# Substitutions in a minibinder against a RES family NAD+ phosphorylase

Target sequence: MRLYRIARAKYAIDLSGEGSRLYGGRWTPPGYPAIYTSEHPALAAWENAVHFGLEEPVAPLDFRLIELVVPIDAAASVLDIPSIPHNPVSVGRDWLETRANDILLMRVPSVVIPLSWNIILNPRHPDAKQITVRDHGAFVFDVRLPFTKDPSP

Starting binder sequence: QKLKFPTEEGYREPLQLFEDMLVYGLRGEASFSRQLRAARAAGDSPQEVARLQRYVDKFRAMIRYLRRHLPLF

Computed backbone of the complex, before any changes:
């Protein structure tokens, strides 16, 4: 299984899930480390683009494209979430509180792109150490985008 | 500097990235356009309508950019 993540260069190779542990995410509460990935590089690009605007036309994006390779045996430990629930954080909380050692991956619908999946990884799962990380270099949009930062995430 | 992506078949050229992003982007634009229409019909809050409108605008702007640059490669 190949998973894709676009992150600031400063944090790109950090698989601790510390940002999600401190601040949470759409699917996971604060207090639990988690790594958010996408099934496809283009999906990862859109997940970043809708939450990130280019306000400095000449400044390059400081992002890396990261590929995580999950061995087939470890990838069998997947919880599939077929539709967006009313409270996504509660789903991730139940996973990380009660099934953290059973389930390595939670596969969830993208709320940005229909018929597409993001994958959330538990870095504290015993099989997380089997994941190999590939840093594919700078992820740079080569031209100005008309986006501004979203003041209301 | 050229954008490079890993895929199931390995790296793709930047043109393939823009094509793949366009396919995903058209789905996102259509989805948020439907949500915006539904929110207006349901009388949802002005804040929710404005949020959905900003997403539609972001998708349309990026789609125009991708279409303009597809023949670059």
């Amino acid at each position: 299984m190949r998973l894709y993540r676009i992150a600031r260069a400063k944090y790109a190779i950090d698989l601790s899930g510390e940002g999600s542990r401190l601040y949470g995410g759409r699917w996971t509460p604060p207090g639990y480390p988690a790594i958010y990935t996408s099934e496809h590089p283009a999906l990862a690009a859109w997940e970043n683009a809708v939450h990130f605007g280019l306000e400095e036309p000449v400044a390059p994006l400081d992002f890396r494209l990261i590929e995580l390779v999950v061995p087939i045996d470890a990838a069998a430990s997947v919880l599939d979430i077929p539709s967006i629930p009313h409270n996504p954080v509660s789903v991730g909380r139940d996973w990380l509180e009660t099934r953290a050692n059973d389930i390595l991956l939670m596969r969830v619908p993208s709320v940005v792109i229909p018929l597409s999946w993001n994958i959330i990884l538990n870095p504290r799962h015993p099989d997380a150490k089997q994941i190999t990380v590939r840093d594919h270099g700078a992820f740079v949009f080569d031209v100005r985008l008309p986006f501004t930062k979203d003041p209301s995430p | 500097q050229k954008l490079k992506f890993p895929t199931e078949e390995g790296y793709r050229e930047p043109l393939q990235l823009f094509e793949d992003m366009l396919v995903y982007g058209l789905r996102g634009e259509a989805s948020f356009s439907r949500q915006l229409r539904a929110a207006r019909a349901a009388g949802d809050s002005p804040q929710e309508v404005a949020r959905l409108q900003r997403y539609v605008d972001k998708f349309r702007a990026m789609i125009r950019y991708l279409r303009r640059h597809l023949p670059l490669f």

The target was a RES family NAD+ phosphorylase from Gammaproteobacteria, and the binder was a 73-residue miniprotein. The site was largely hydrophobic. Binder helix 1 lay against target H40, A42, L43, A45 and W46 and the loop from V112 to S116, while helix 2 met target W46, V50, V112, I113, L145 and F147.

All structures and binding outcomes here were predicted, not measured. Each variant was built on and compared with the baseline, the best design up to that point.

## P14R

Binder P14, in helix 1, had no stable contact with the target. P14R was predicted to enhance affinity and became the baseline. The arginine hydrogen-bonded to the backbone of target D142 and L145, and the binder shifted. Binder L3 and F18 reached target V143 and binder A61 reached target L54, while binder M62 left target L145. Exchanging proline for a polar, helix-compatible residue may have mattered as much as the new hydrogen bonds.

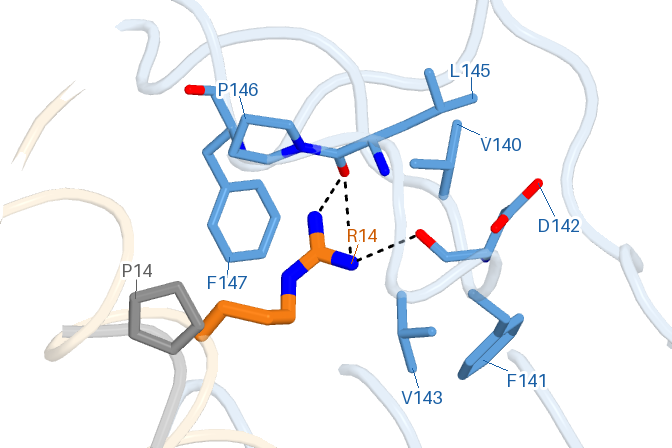
P14R is shown with the old side chain in gray, the new one in orange and target residues, including D142 and L145, in blue. Here and below, any dashes link polar atoms that lie close in one sampled model; the description keeps to bonds found in a majority of the models.

## R14Q

Glutamine replaced binder R14, which had bonded to the backbone of target D142 and L145. The variant was expected to bind about equally, and the baseline was kept. Q14 only grazed target V140, suggesting that the arginine's hydrogen bonds were dispensable when another polar residue took its place.

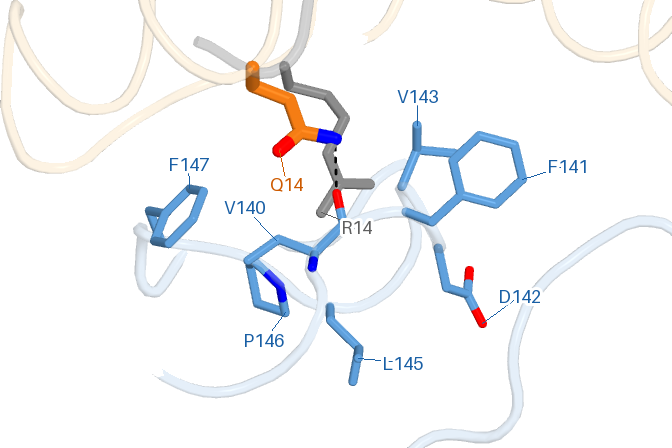
R14Q is shown with target V140, D142 and L145.

## R14F

R14F exchanged the same backbone-binding arginine for an aromatic ring. Benchmarked against the baseline, the variant ranked lower for predicted binding. F14 rested against target F147 without the hydrogen bonds, and binder F18 lost target V143. Since glutamine had been tolerated, the position appeared to prefer a polar side chain.

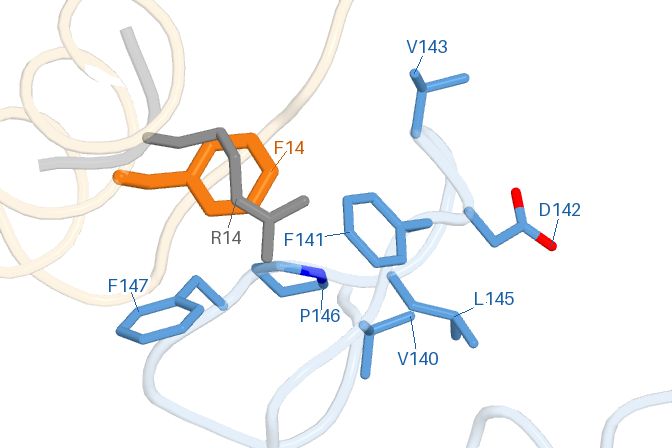
R14F is shown with target D142, L145 and F147.

## R14L + D20M

This pair replaced binder R14, the partner of target D142 and L145, and binder D20, which touched and hydrogen-bonded to target H40. The change was modelled as strongly affinity-reducing. L14 found no lasting partner, M20 touched H40 without a hydrogen bond, and contacts with target V143 and L54 were lost elsewhere. Removing both polar groups was a plausible cause, although their effects could not be separated.

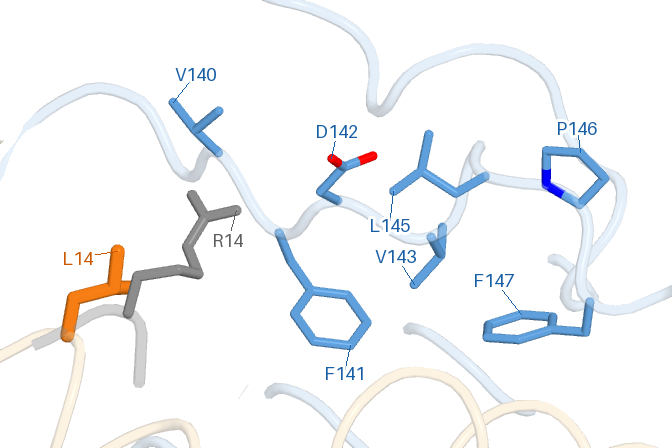
R14L is shown with target D142, V143 and L145.

## F32M + F59V

Binder F32 touched target V112, and binder F59 lay among target W46, V50, V112 and I113. The F32M + F59V variant was predicted to bind worse. M32 made no persistent contact, and V59 reached only W46. Valine was probably too short to span this hydrophobic patch, but either substitution could have contributed.

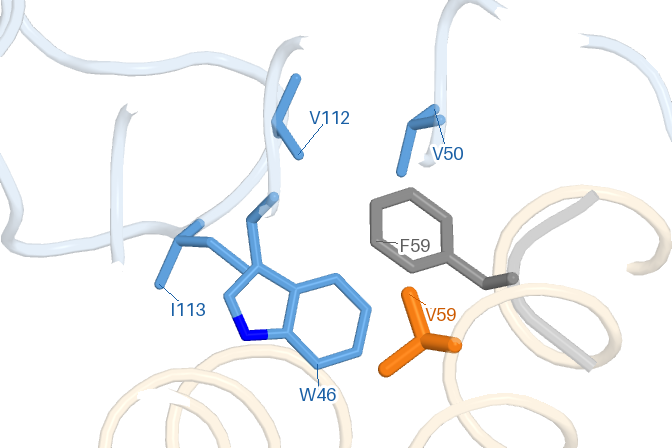
F59V is shown with target W46, V50, V112 and I113.

## Y55E

Glutamate replaced binder Y55, which leaned on target V50 from helix 2. Against the baseline, the variant ranked lower for computed binding. E55 scarcely reached V50, and binder A61 lost target L54. A charged carboxylate was presumably a poor replacement for a ring beside these nonpolar residues.

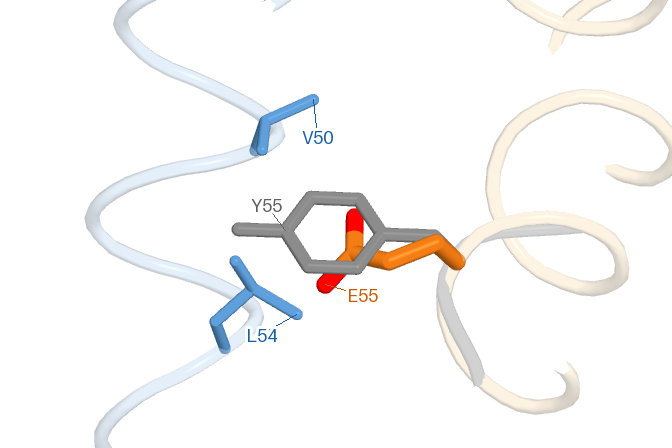
Y55E is shown with target V50 and L54, with the old binder laid onto the new pose.

## R27F

Binder R27, in helix 1, lay against target P114 and hydrogen-bonded to the backbone of P114 and L115. R27F was affinity-neutral in the prediction and was not adopted. The ring kept the P114 contact without the hydrogen bonds, suggesting that nonpolar contact with this loop could suffice.

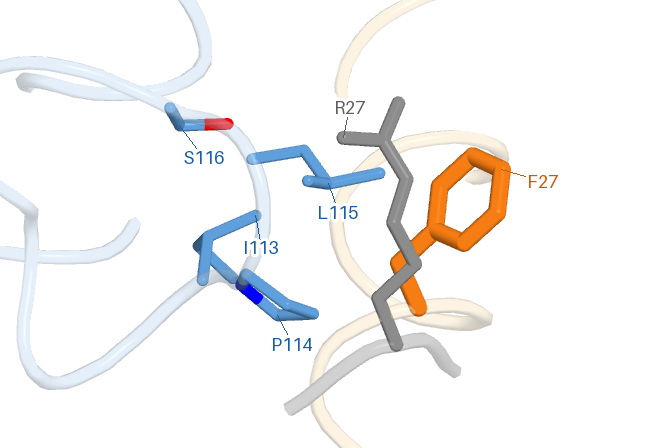
R27F is shown with the target loop from I113 to S116.

## R27M

Methionine was next placed at binder R27, the partner of target P114 and L115. The variant was expected to bind about as well as the baseline, which was retained. M27 touched target I113 and P114. Like phenylalanine, it probably stood in for the hydrocarbon portion of arginine.

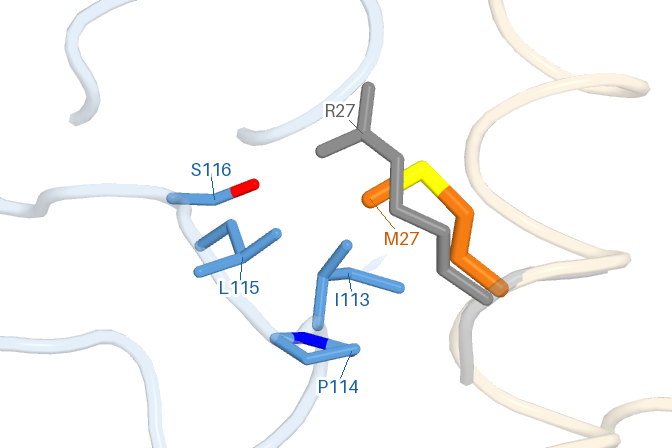
R27M is shown with target I113, P114, L115 and S116.

## S31V

Valine replaced binder S31, which sat against target P114 one helical turn further along. The variant ranked below the baseline for predicted binding. V31 still touched P114, but binder R27 lost its hydrogen bond to target L115, and contacts with target V143 and L54 were lost elsewhere. The branched side chain may have been too bulky for this close approach.

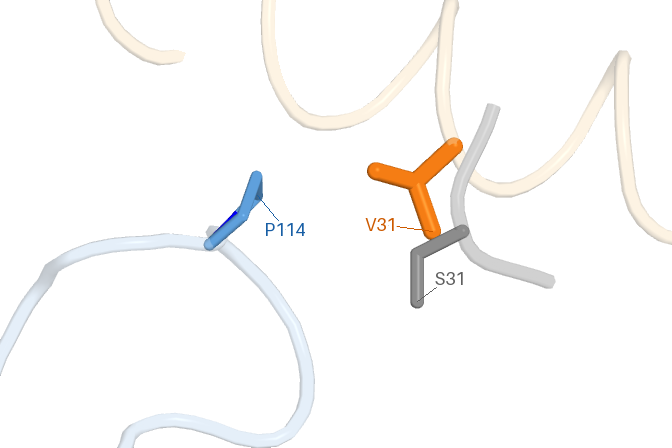
S31V is shown with target P114.

## K58F + H69M

Binder K58, in helix 2, touched target V50 and L54 and hydrogen-bonded to the V50 backbone, while binder H69 touched target V143. K58F + H69M was predicted to enhance affinity, and both substitutions joined P14R in the baseline.

F58 settled among target W46, A49, V50, G53, L54 and F147, whereas M69 had no stable partner. The binder shifted, bringing its R14 to the backbone of target A138 and its Y55 to target L54, while binder L3 and F18 left target V143. Burial of the ring in a hydrophobic pocket was a plausible explanation, but neither substitution was tested alone.

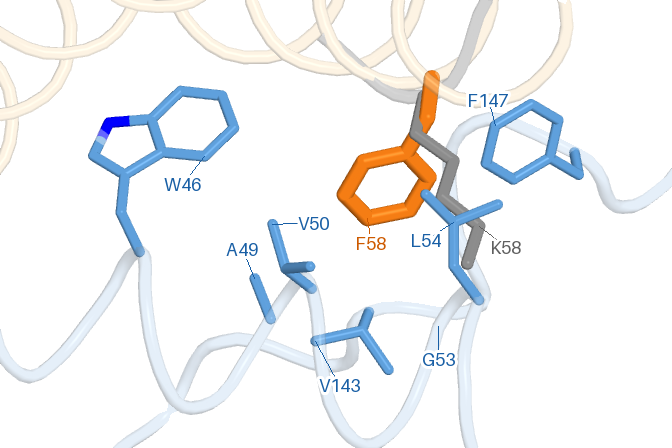
K58F is shown with target W46, A49, V50, G53, L54 and F147, with the old binder laid onto the new pose.

## Y24L

Leucine replaced binder Y24, which contacted target H40, A42, L43 and I113 from helix 1. The variant was predicted to bind about equally and was not carried forward. L24 kept all those partners except H40, implying that covering the nonpolar residues mattered more than the tyrosine hydroxyl.

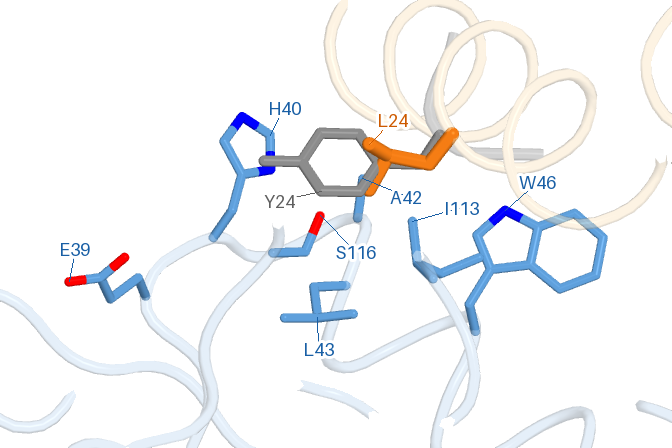
Y24L is shown with target H40, A42, L43 and I113.

## F32W + Y65W

Tryptophan replaced both binder F32, beside target V112, and binder Y65, beside target F141 and L145. The variant ranked level with the baseline for computed binding and was set aside. W32 hydrogen-bonded to the V112 backbone, while W65 touched target F141 and P146 and bonded to the P146 backbone. The larger rings seemed to trade old contacts for new ones of similar value.

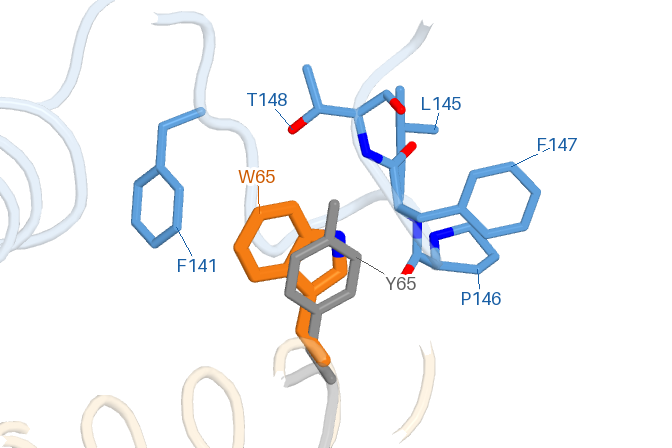
Y65W is shown with target F141, L145 and P146.

## F58Y + F59Y

This pair added a hydroxyl to binder F58, in the pocket lined by target W46, V50, L54 and F147, and to binder F59, which bridged target W46, V50, V112 and I113. The change was predicted to reduce affinity greatly. The binder moved, neither tyrosine held a stable contact, and binder M21 and F32 lost target F141 and V112, respectively. Burying a hydroxyl without a hydrogen-bond partner is costly, which may have disfavored one or both rings.

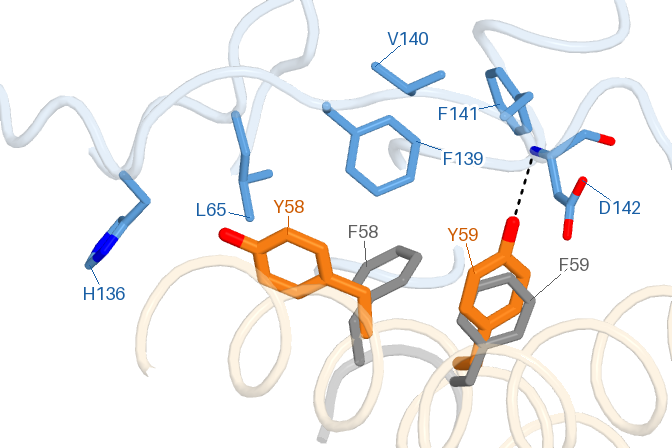
F58Y + F59Y is shown with target L65, H136 and F139 to D142, with the old binder laid onto the new pose.

## D57I

Binder D57, in helix 2, had no regular partner on the target. The D57I variant was expected to bind about equally, leaving the baseline unchanged. Isoleucine also stayed clear of the target, which probably explained why removing the charge mattered little.

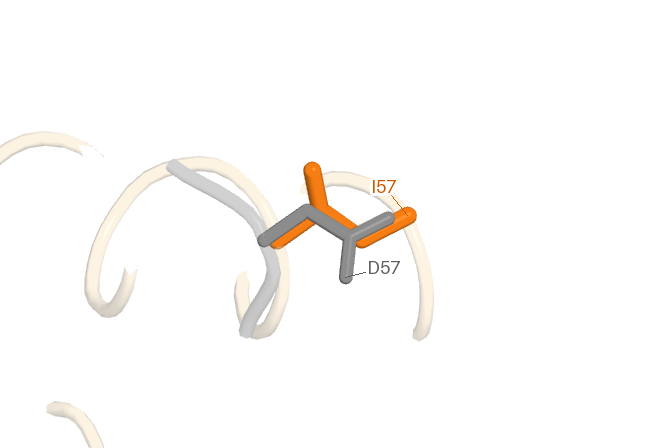
D57I is shown with no target residue close enough to be drawn.

## Q1V + Y24H

Binder Q1, at the N-terminus, made no lasting target contact, while binder Y24 met target H40, A42, L43 and I113. Q1V + Y24H ranked equally with the baseline for predicted binding and was not adopted. V1 remained free of the target, and H24 kept the tyrosine's partners, so a smaller ring appeared adequate there.

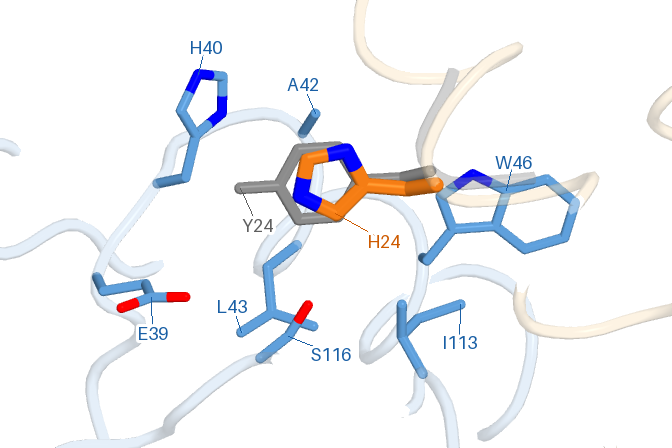
Y24H is shown with target H40, A42, L43 and I113.

## Y65W

Binder Y65, which lay against target F141 and L145, was changed to tryptophan on its own. The substitution was modelled as affinity-neutral, and the baseline stood. W65 kept those partners and also reached target P146 and P151. The contacts did not explain why this wider footprint brought no gain.

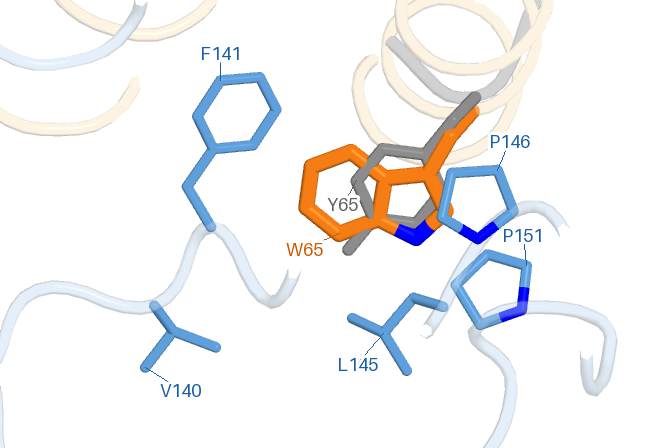
Y65W is shown with target F141, L145, P146 and P151.

## Final design and target preferences

The best design was P14R + K58F + H69M. It ranked far above the starting binder for predicted binding, and its interface was modelled with confidence.

Final binder sequence: QKLKFPTEEGYRERLQLFEDMLVYGLRGEASFSRQLRAARAAGDSPQEVARLQRYVDFFRAMIRYLRRMLPLF

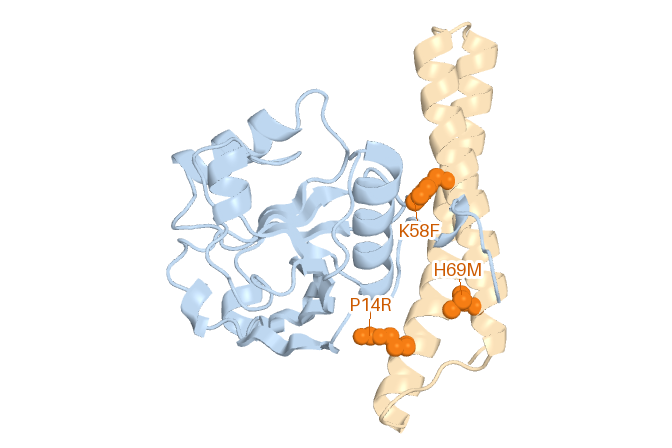
The final complex is shown with the target in pale blue, the binder in pale orange and the side chains that differ from the start as orange spheres.

The predictions favored a nonpolar aromatic core, with binder F58 and F59 covering target W46 and V50 and extending toward target F147 and I113. Binder M21 and M62 also met target W46, though neither was varied. Around this core, tyrosine was preferred to glutamate at binder position 55, and serine to valine at position 31. Position 14 did best with a polar side chain, either arginine or glutamine.

Other binder positions were more permissive. Position 24 accepted leucine or histidine, position 27 phenylalanine or methionine, and positions 32 and 65 tryptophan, all without predicted gain. The predictions disfavored proline or a hydrophobic residue at position 14, most strongly when leucine there was combined with loss of the hydrogen bond from binder D20 to target H40. They also argued against removing the rings at positions 32 and 59 together, and especially against adding hydroxyls to the core pair at 58 and 59.